The target was a pyridoxamine 5'-phosphate oxidase family protein from bacteria, and the sequence modelled may be only one domain of it. The binder was a minibinder of 73 residues. Everything reported here, structures and outcomes alike, was computed; no binding was measured in an assay.

Target sequence: MMNLENYFTETKGTGIIASANREGEVNTAIFSRPHIAADGTMVFIMGDNRTHANLQANPHASFLFMEAAPGYRGSRFYLTKIAEEENDELVRELCRRCKEVNNPDSMRKRYVVYFYINKQLPLIGTEE

Starting design: NNREEAFRKVLEELEEIGKGDKILARSVKFLRENLADAEIVKVVMEPLIKLLEKEGKISSKEAKELIEFVKSQ

Co-folded model of the target and the binder:
């Protein structure tokens, strides 16, 4: 069994969130490695961007993480947004552990977004 | 409407069951703001109920019944 918080703390790689609007128009964007909360939810910090806008109308998401090592190692995560908050202190605390791809400028809105992990699959493999 | 009222009652039950859990409290707030949108409510409530089950706050039978009730709305 993998401890995901330790995994994302210790493993460098590229992370991509896929989201869609209500009509199913898909978007992908690069995100820093997430945090894993004590209850097992996956946590991302997001600005006021297309990904966040999509999630307001459609809570389905997918997170693809590709390790920065050869061999196409990594995981795909099927996610459901279940909560969010605006909390500048929590944003600053969480950013100390994960680098943001988007600029964490204090003049921009930041959301702490919580996801239930429906399923985790290997990066390369058959979907169940 | 009757569907929105049904969702509100489930949400009140979930809020009481998960009292003291910060993530659950924020999920309840998110759901309350979206009660008129049945697609969002149905999609979000299922994982929320599963989280409560995983934490031992409701039984597997109760979780299944709640999920089926929500889906039937």
């Amino acid at each position: 069994m993998m401890n995901l918080e330790n995994y994302f703390t210790e493993t460098k790689g590229t992370g991509i969130i896929a989201s869609a609007n209500r009509e199913g128009e898909v978007n992908t964007a690069i995100f820093s490695r997430p945090h894993i909360a004590a209850d097992g939810t996956m946590v991302f910090i997001m600005g006021d961007n297309r990904t966040h806008a999509n999630l307001q109308a459609n809570p389905h998401a997918s997170f693809l993480f590709m390790e920065a090592a050869p061999g196409y190692r990594g995981s795909r995560f099927y996610l459901t947004k279940i909560a969010e908050e605006e909390n500048d202190e929590l944003v600053r605390e969480l950013c100390r552990r994960c680098k943001e791809v988007n600029n964490p400028d204090s003049m921009r809105k930041r959301y702490v977004v919580y996801f239930y992990i429906n399923k985790q699959l290997p990066l390369i493999g058959t979907e169940e | 409407n009757n569907r929105e009222e049904a969702f509100r009652k489930v949400l009140e039950e979930l809020e009481e069951i998960g009292k003291g859990d910060k993530i659950l409290a924020r999920s309840v707030k998110f759901l309350r703001e979206n009660l008129a949108d049945a697609e969002i409510v149905k999609v979000v409530m299922e994982p929320l109920i599963k989280l409560l089950e995983k934490e031992g706050k409701i039984s597997s039978k109760e979780a299944k019944e709640l999920i089926e009730f929500v889906k039937s709305q």

In its predicted pose, the starting design laid two helices across the target. Helix 2 supplied Ile23, against the target's Asp39 and Tyr114; Arg26, paired with Glu85; Ser27, hydrogen-bonded to the backbone of Ile82; and Phe30, against Lys81. Helix 3 supplied Ile40, Val43, Val44, Pro47, Lys50 and Leu51, which ran from the target's Ala57 and Pro59 over the strand residues Thr80 and Ile82 to Tyr116. At the turn between the helices, the binder's Asp37 and Glu39 both formed salt bridges with the target's Arg22. One awkward feature was the binder's Asp21, which lay close to the target's Asp39, a like charge. Each trial below altered the best design so far, called the incumbent, and was compared with it.

The first trial placed glutamate in place of Lys54, near the end of helix 3, where the lysine made only slight contact with the target's Asp39. If this change is made, binding to the target is predicted to stay put. The new Glu54 formed a hydrogen bond to Tyr116, but also put a negative charge in the neighbourhood of Asp39, and the two effects may have offset each other. The incumbent kept its lysine.

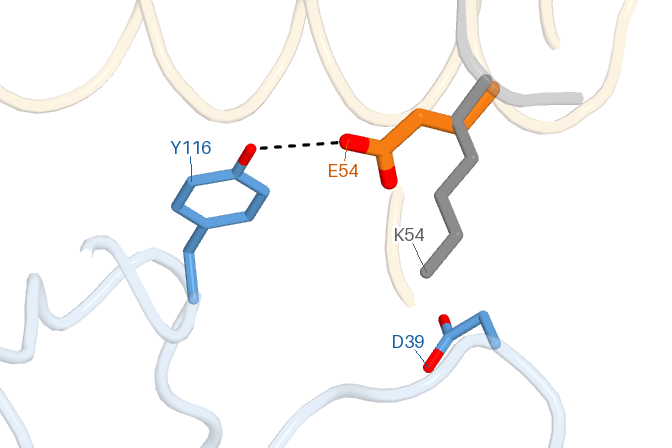
Glutamate in place of Lys54, near the target's Asp39 and Tyr116; the old side chain is gray, the new one orange and the target's residues blue. Here and below, any dashes link polar atoms that lie close in one sampled model; the description keeps to bonds found in a majority of the models.

The second trial put phenylalanine in place of Leu51, a helix 3 residue that packed on the target's Tyr116. Compared with the incumbent, the change was predicted to produce looser binding. Phe51 packed on Asp39 instead of Tyr116, and the neighbouring Lys50 also lost its contact with that tyrosine. A likely reason is that an apolar ring gains little beside a charged aspartate. Leu51 was retained.

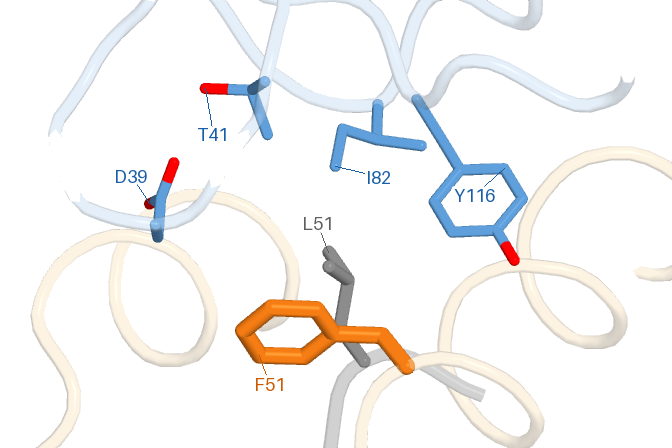
Phenylalanine in place of Leu51, with the target's Asp39, Thr41, Ile82 and Tyr116.

The third trial introduced tyrosine in place of Phe30, which sat on helix 2 against the target's Lys81. The change probably improves binding, according to the prediction, and by a plain margin. Tyr30 still packed on Lys81. It kept the aromatic ring and added a polar hydroxyl, which may suit a surface bearing charged side chains. Tyr30 was carried forward in the new incumbent.

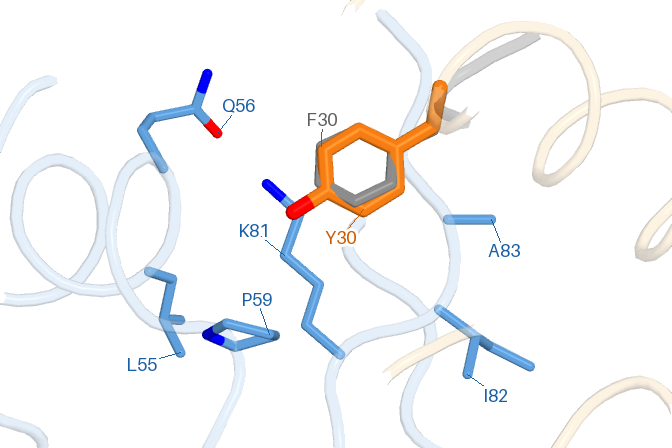
Tyrosine in place of Phe30, with the target's Leu55, Gln56, Pro59, Lys81, Ile82 and Ala83.

The next trial tested phenylalanine in place of Ile23, the helix 2 residue resting on the target's Tyr114. On this prediction, the change would make binding weaker. Phe23 reached more of the target, packing on Thr41, Ile82 and Tyr114, and the close approach of Asp21 to the target's Asp39 disappeared. The contacts therefore do not explain the loss; the larger ring may simply have fitted less well. Ile23 stayed.

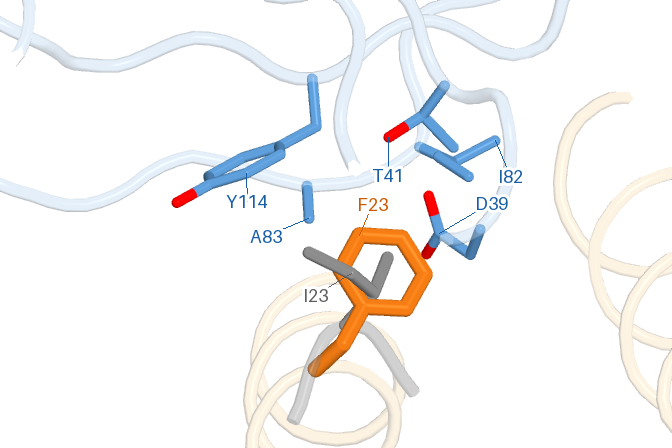
Phenylalanine in place of Ile23, with the target's Asp39, Thr41, Ile82, Ala83 and Tyr114.

Proline in place of Val44 followed. Val44 lay in the middle of helix 3, packed on the target's Pro59 and Ile82. With proline there, the overall complex was predicted to be much more loosely bound, and the model gave no placement firm enough for contacts to be described. Proline is a poor fit within a helix, so the helix itself may have been disturbed. Val44 was kept.

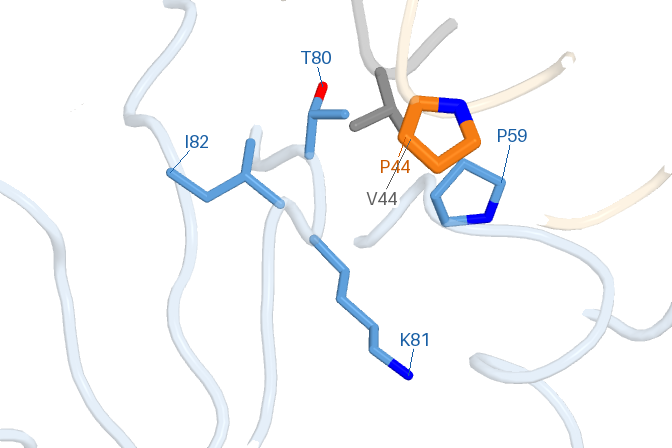
Proline in place of Val44, with the target's Pro59, Thr80, Lys81 and Ile82.

The sixth trial returned to position 30, with arginine in place of the incumbent's Tyr30, which packed on Lys81. The predicted grip of the arginine variant on the target loosened greatly, and its pose was too uncertain to interpret. Arginine removes the aromatic ring and brings a positive charge towards the target's Lys81, which may be unfavourable even with Glu84 and Glu85 nearby. Tyr30 remained.

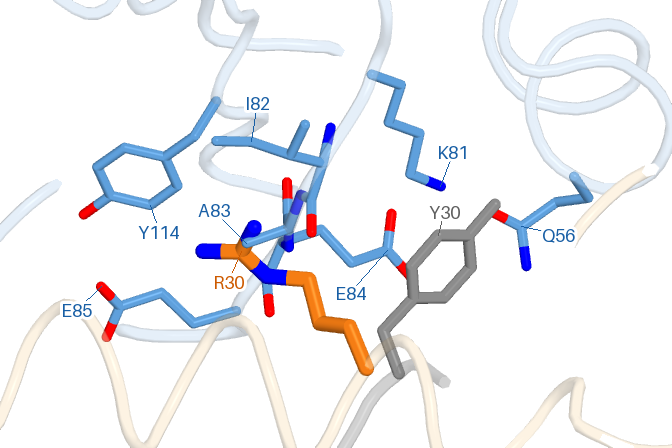
Arginine in place of Tyr30, laid onto the earlier design's pose, with the target's Gln56, Lys81, Ile82, Ala83, Glu84, Glu85 and Tyr114.

Two changes were then made together on helix 2: tyrosine in place of Ile23, which packed on the target's Tyr114, and isoleucine in place of Tyr30, which packed on Lys81. If both are made, binding is predicted to go down. Tyr23 packed on Ala37, Asp39 and Tyr114, whereas Ile30 moved to Ala83. Loss of the aromatic ring at position 30 may have contributed, but the pair cannot be separated. Neither change was adopted.

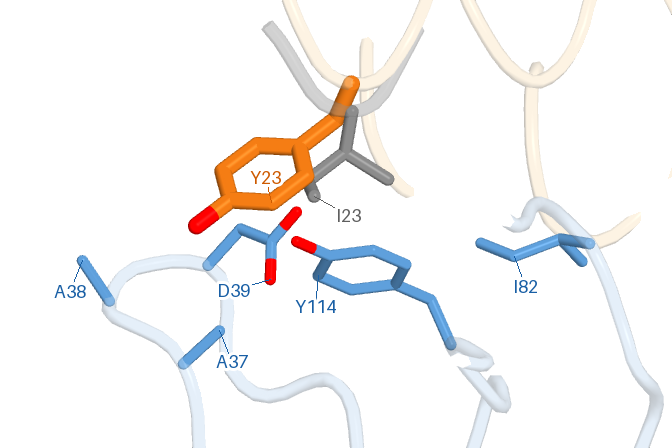
Tyrosine in place of Ile23, with the target's Ala37, Ala38, Asp39, Ile82 and Tyr114.

The following trial combined glycine in place of Asp37, which held a salt bridge with the target's Arg22, and glutamate in place of Leu48, a helix 3 residue without steady target contact. Compared with the incumbent, the pair was predicted to produce far looser binding, with no reliable pose. Glycine cannot supply the lost charge, and glutamate replaces an apolar side chain with a charged one; either could have done harm. Both original residues stayed.

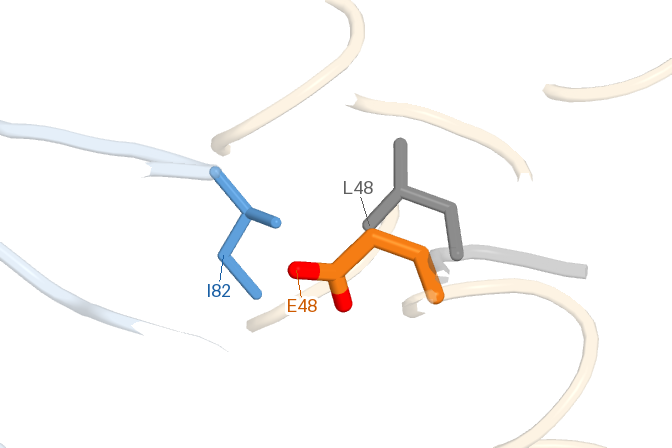
Glutamate in place of Leu48, laid onto the earlier design's pose, with the target's Ile82.

Histidine in place of Pro47 came next. Pro47, on helix 3, packed on the target's Thr80, Ile82 and Tyr116. The change probably impairs binding, according to the prediction. His47 held on to Tyr116 only, and contacts from Val44 to Pro59 and from Lys50 to Tyr116 were lost, although Tyr30 gained Ala83. The more polar ring may have suited this largely apolar patch less well. Pro47 was retained.

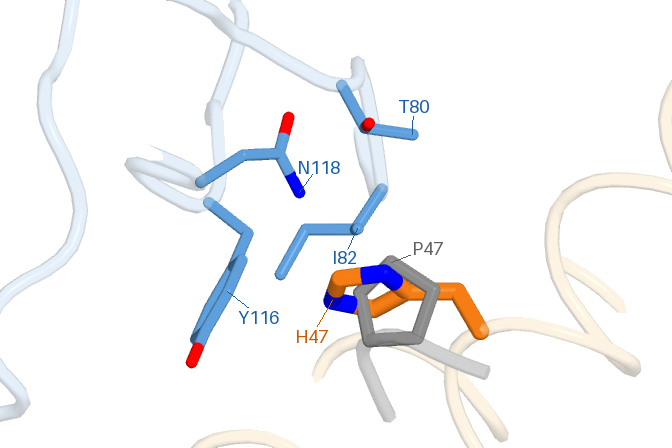
Histidine in place of Pro47, with the target's Thr80, Ile82, Tyr116 and Asn118.

The same position then received tyrosine in place of Pro47, with the same three target residues at stake. On this prediction, the change would make binding much weaker. Tyr47 again kept only Tyr116. Tyr30 gained Ala83 and Glu84, and Glu39 packed on Arg22, but Val43 lost His60 and Lys50 lost Tyr116. The bulkier side chain may have been hard to accommodate so close to the target. The incumbent was unchanged.

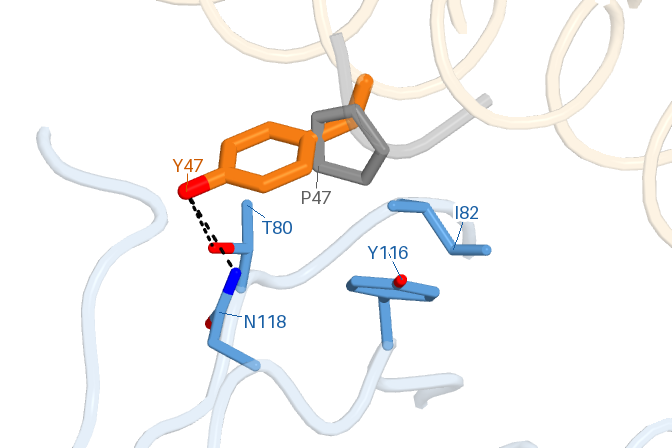
Tyrosine in place of Pro47, with the target's Thr80, Ile82, Tyr116 and Asn118.

Phenylalanine in place of Leu48 was tried alone. The leucine had no steady contact with the target. With phenylalanine, the overall complex was predicted to be more loosely bound. Phe48 made no steady contact either, and the surrounding changes looked harmless: Lys54 formed a hydrogen bond to the backbone of Asp39, and Asp21 no longer crowded that residue. The contacts do not account for the result. Leu48 stayed.

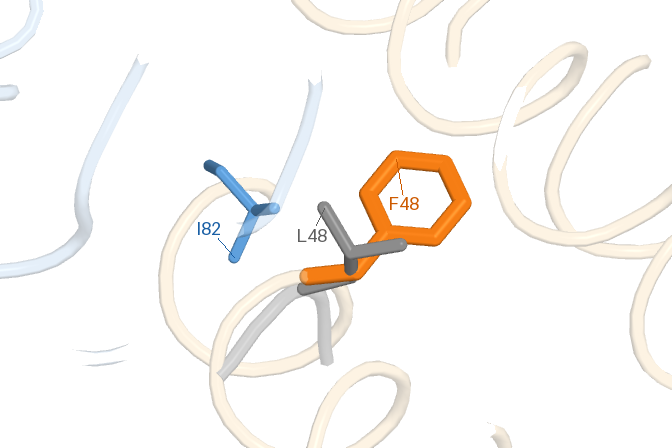
Phenylalanine in place of Leu48, with the target's Ile82.

The next trial paired glutamine in place of Leu48, again a residue without steady contact, with alanine in place of Lys50, which packed on the target's Tyr116. The predicted grip of the double variant on the target loosened. Gln48 only grazed Ile82, and Ala50 still packed on Tyr116. The smaller alanine offers less surface and the glutamine more polarity, but the trial does not show which mattered. Neither was carried forward.

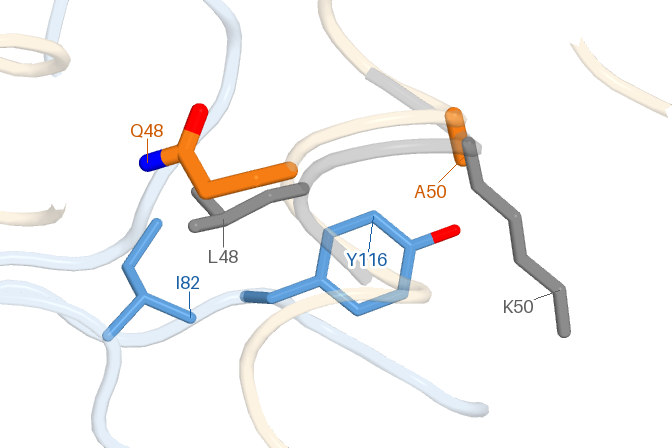
Alanine in place of Lys50 and glutamine in place of Leu48, with the target's Ile82 and Tyr116.

Two contact residues were then altered at once: aspartate in place of Arg26, which packed on and formed a salt bridge with the target's Glu85, and serine in place of Leu51, which packed on Tyr116. If both changes are made, binding is predicted to go down sharply. Asp26 now faced Glu85 with a like charge, and Ser51 made no steady contact. Pro47 also lost Ile82, and Lys50 lost Tyr116. Charge repulsion and lost apolar surface are both plausible causes. Arg26 and Leu51 remained.

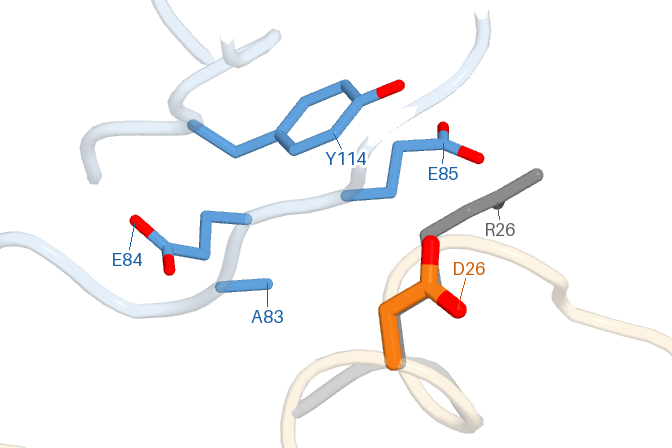
Aspartate in place of Arg26, with the target's Ala83, Glu84, Glu85 and Tyr114.

A milder change at that position, lysine in place of Arg26, was joined to tryptophan in place of Asp37, the partner of the target's Arg22. Compared with the incumbent, the pair was predicted to produce looser binding. Lys26 preserved both the packing and the salt bridge with Glu85, while Trp37 packed on Arg22 but could not replace the aspartate's charge. Suspicion therefore falls on position 37, though the trial does not prove it. Both changes were dropped.

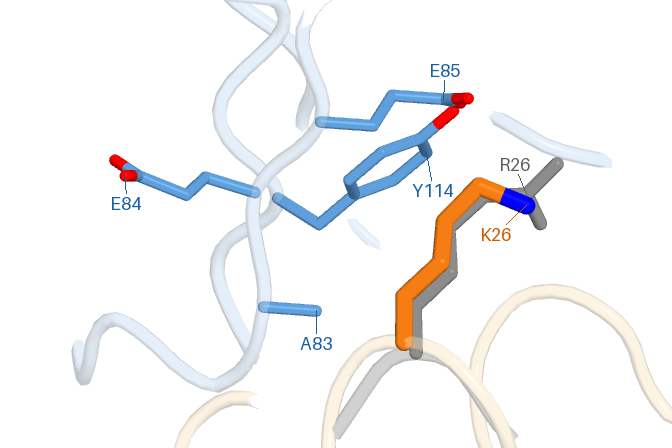
Lysine in place of Arg26, with the target's Ala83, Glu84, Glu85 and Tyr114.

Position 37 was next examined alone, with glutamine in place of Asp37 and its salt bridge to Arg22. The change probably impairs binding, according to the prediction. Gln37 made no steady contact with the target. Being neutral, it could not form the salt bridge, which is the simplest explanation. Asp37 was kept.

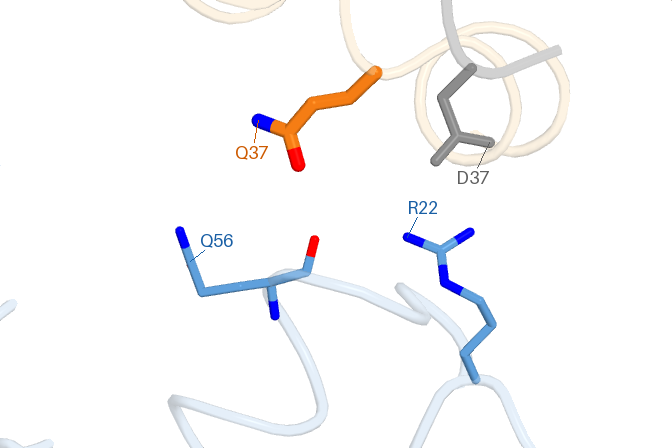
Glutamine in place of Asp37, with the target's Arg22 and Gln56.

The next pair was phenylalanine in place of Tyr30, which packed on Lys81, and lysine in place of Glu39, which formed a salt bridge with the target's Arg22. On this prediction, the two changes would make binding weaker. Phe30 still packed on Lys81, but Lys39 only grazed Arg22, whose positive charge it shares. Loss of the tyrosine hydroxyl may also have contributed. The incumbent stood.

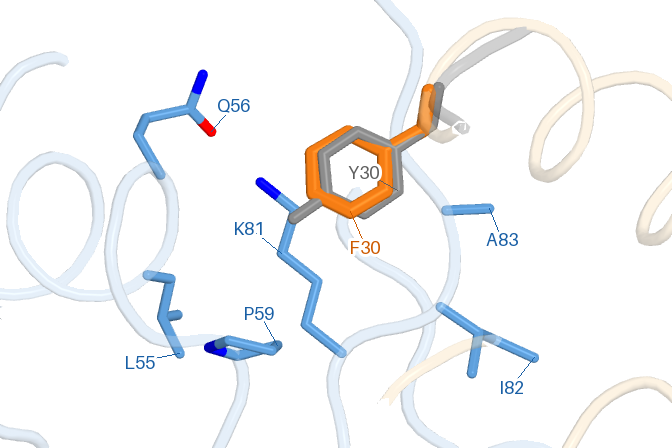
Phenylalanine in place of Tyr30, with the target's Leu55, Gln56, Pro59, Lys81, Ile82 and Ala83.

Phenylalanine in place of Tyr30 was then combined with histidine in place of Ile23, the residue packed on Tyr114. With these changes, the overall complex was predicted to be far more loosely bound, and no dependable pose emerged. Histidine is more polar than isoleucine and may suit an apolar contact poorly, but the two effects remain entangled. Ile23 and Tyr30 were retained.

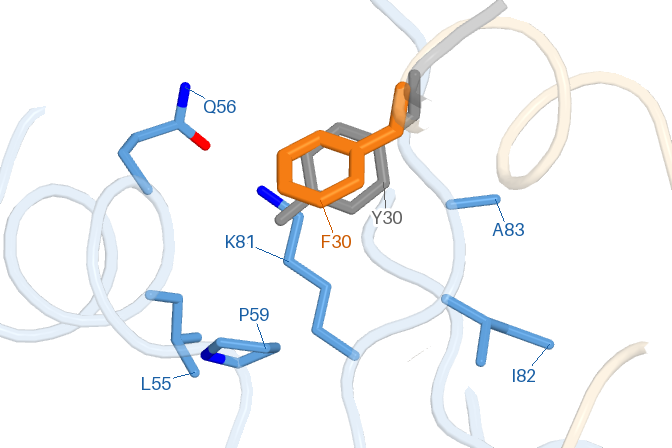
Phenylalanine in place of Tyr30, laid onto the earlier design's pose, with the target's Leu55, Gln56, Pro59, Lys81, Ile82 and Ala83.

Two helix 3 changes followed: arginine in place of Glu39, which held a salt bridge with Arg22, and isoleucine in place of Val44, which packed on the target's Pro59 and Ile82. The predicted grip of the double variant on the target tightened greatly. Arg39 made no steady contact, whereas Ile44 packed on Lys81 and Ile82. The whole pose shifted: Ile23 exchanged Tyr114 for Tyr116, Arg26 left Glu85 to pair with Asp39 and pack on Ala83, and Asp21 no longer crowded Asp39. The larger apolar side chain at position 44 may have helped, but the share due to each change is unknown. Both were carried forward.

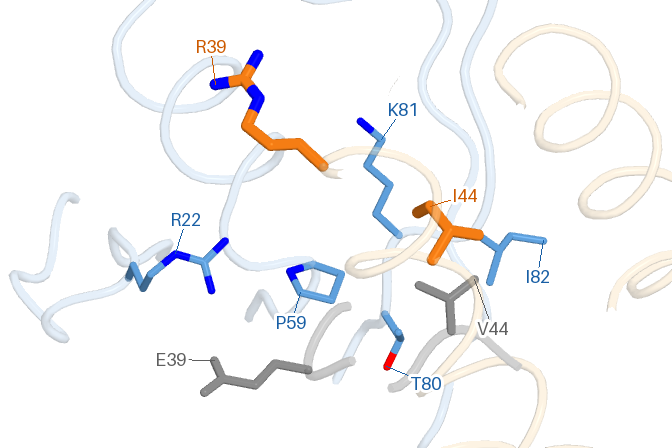
Isoleucine in place of Val44 and arginine in place of Glu39, with the target's Arg22, Pro59, Thr80, Lys81 and Ile82.

The new incumbent was then given valine in place of Ser27, which packed on Ile82 and hydrogen-bonded to its backbone, and glutamine in place of Val43, which packed on the target's Ala57 and Pro59. If both changes are made, binding is predicted to go down sharply, and no trustworthy pose was obtained. Valine cannot make the serine's side-chain hydrogen bond, and glutamine puts a polar group where an apolar one had packed. Either loss could matter. Both changes were rejected.

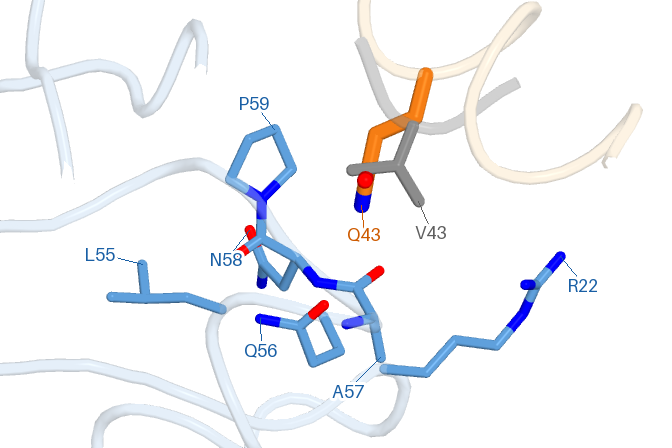
Glutamine in place of Val43, with the target's Arg22, Leu55, Gln56, Ala57, Asn58 and Pro59.

The overall best was therefore the design carrying Tyr30, Arg39 and Ile44, predicted to bind far better than the starting design.

Final design: NNREEAFRKVLEELEEIGKGDKILARSVKYLRENLADARIVKVIMEPLIKLLEKEGKISSKEAKELIEFVKSQ

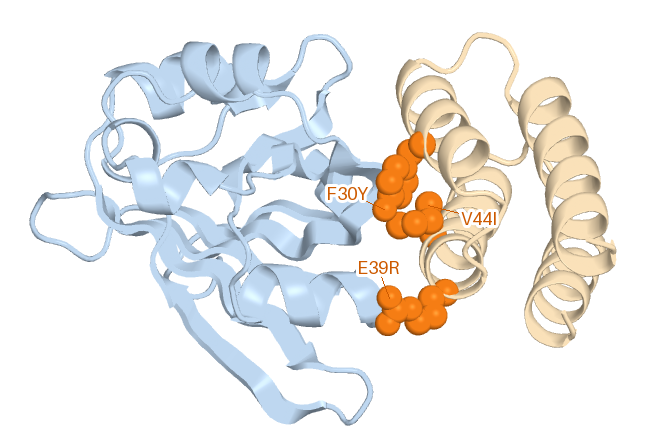
The whole final complex, with the target pale blue, the binder pale orange, and the side chains at positions 30, 39 and 44, which differ from the start, as orange spheres.

Taken together, the predictions favor a binder that sets two helices against the target's strands, with a mainly apolar helix 3. Valine at position 43 and isoleucine at 44 cover Ala57, Pro59, Lys81 and Ile82, while Pro47 and Leu51 reach Thr80 and Tyr116. Proline at 44 should be avoided, as should histidine or tyrosine at 47 and phenylalanine at 51. Position 48 favored leucine, though its contacts do not say why.

On helix 2, the predictions favor isoleucine at 23, where every aromatic replacement tried, alone or in a pair, fared worse. They favor tyrosine at 30: it was predicted to be better than phenylalanine in a direct comparison, and arginine was much worse. Position 26 calls for a positive charge, which can meet Glu85 or, in the final pose, Asp39; aspartate there did badly, though alongside a second change. Ser27 appears worth keeping for its hydrogen bond to the backbone of Ile82, but this too rests on a paired trial.

At the turn, aspartate at 37 was favored over glutamine, consistent with a salt bridge to Arg22, although that pairing is not among the contacts of the final pose. The salt bridge from Glu39 was evidently dispensable, since the best design carries arginine there; whether arginine itself helps remains open, because it arrived together with Ile44.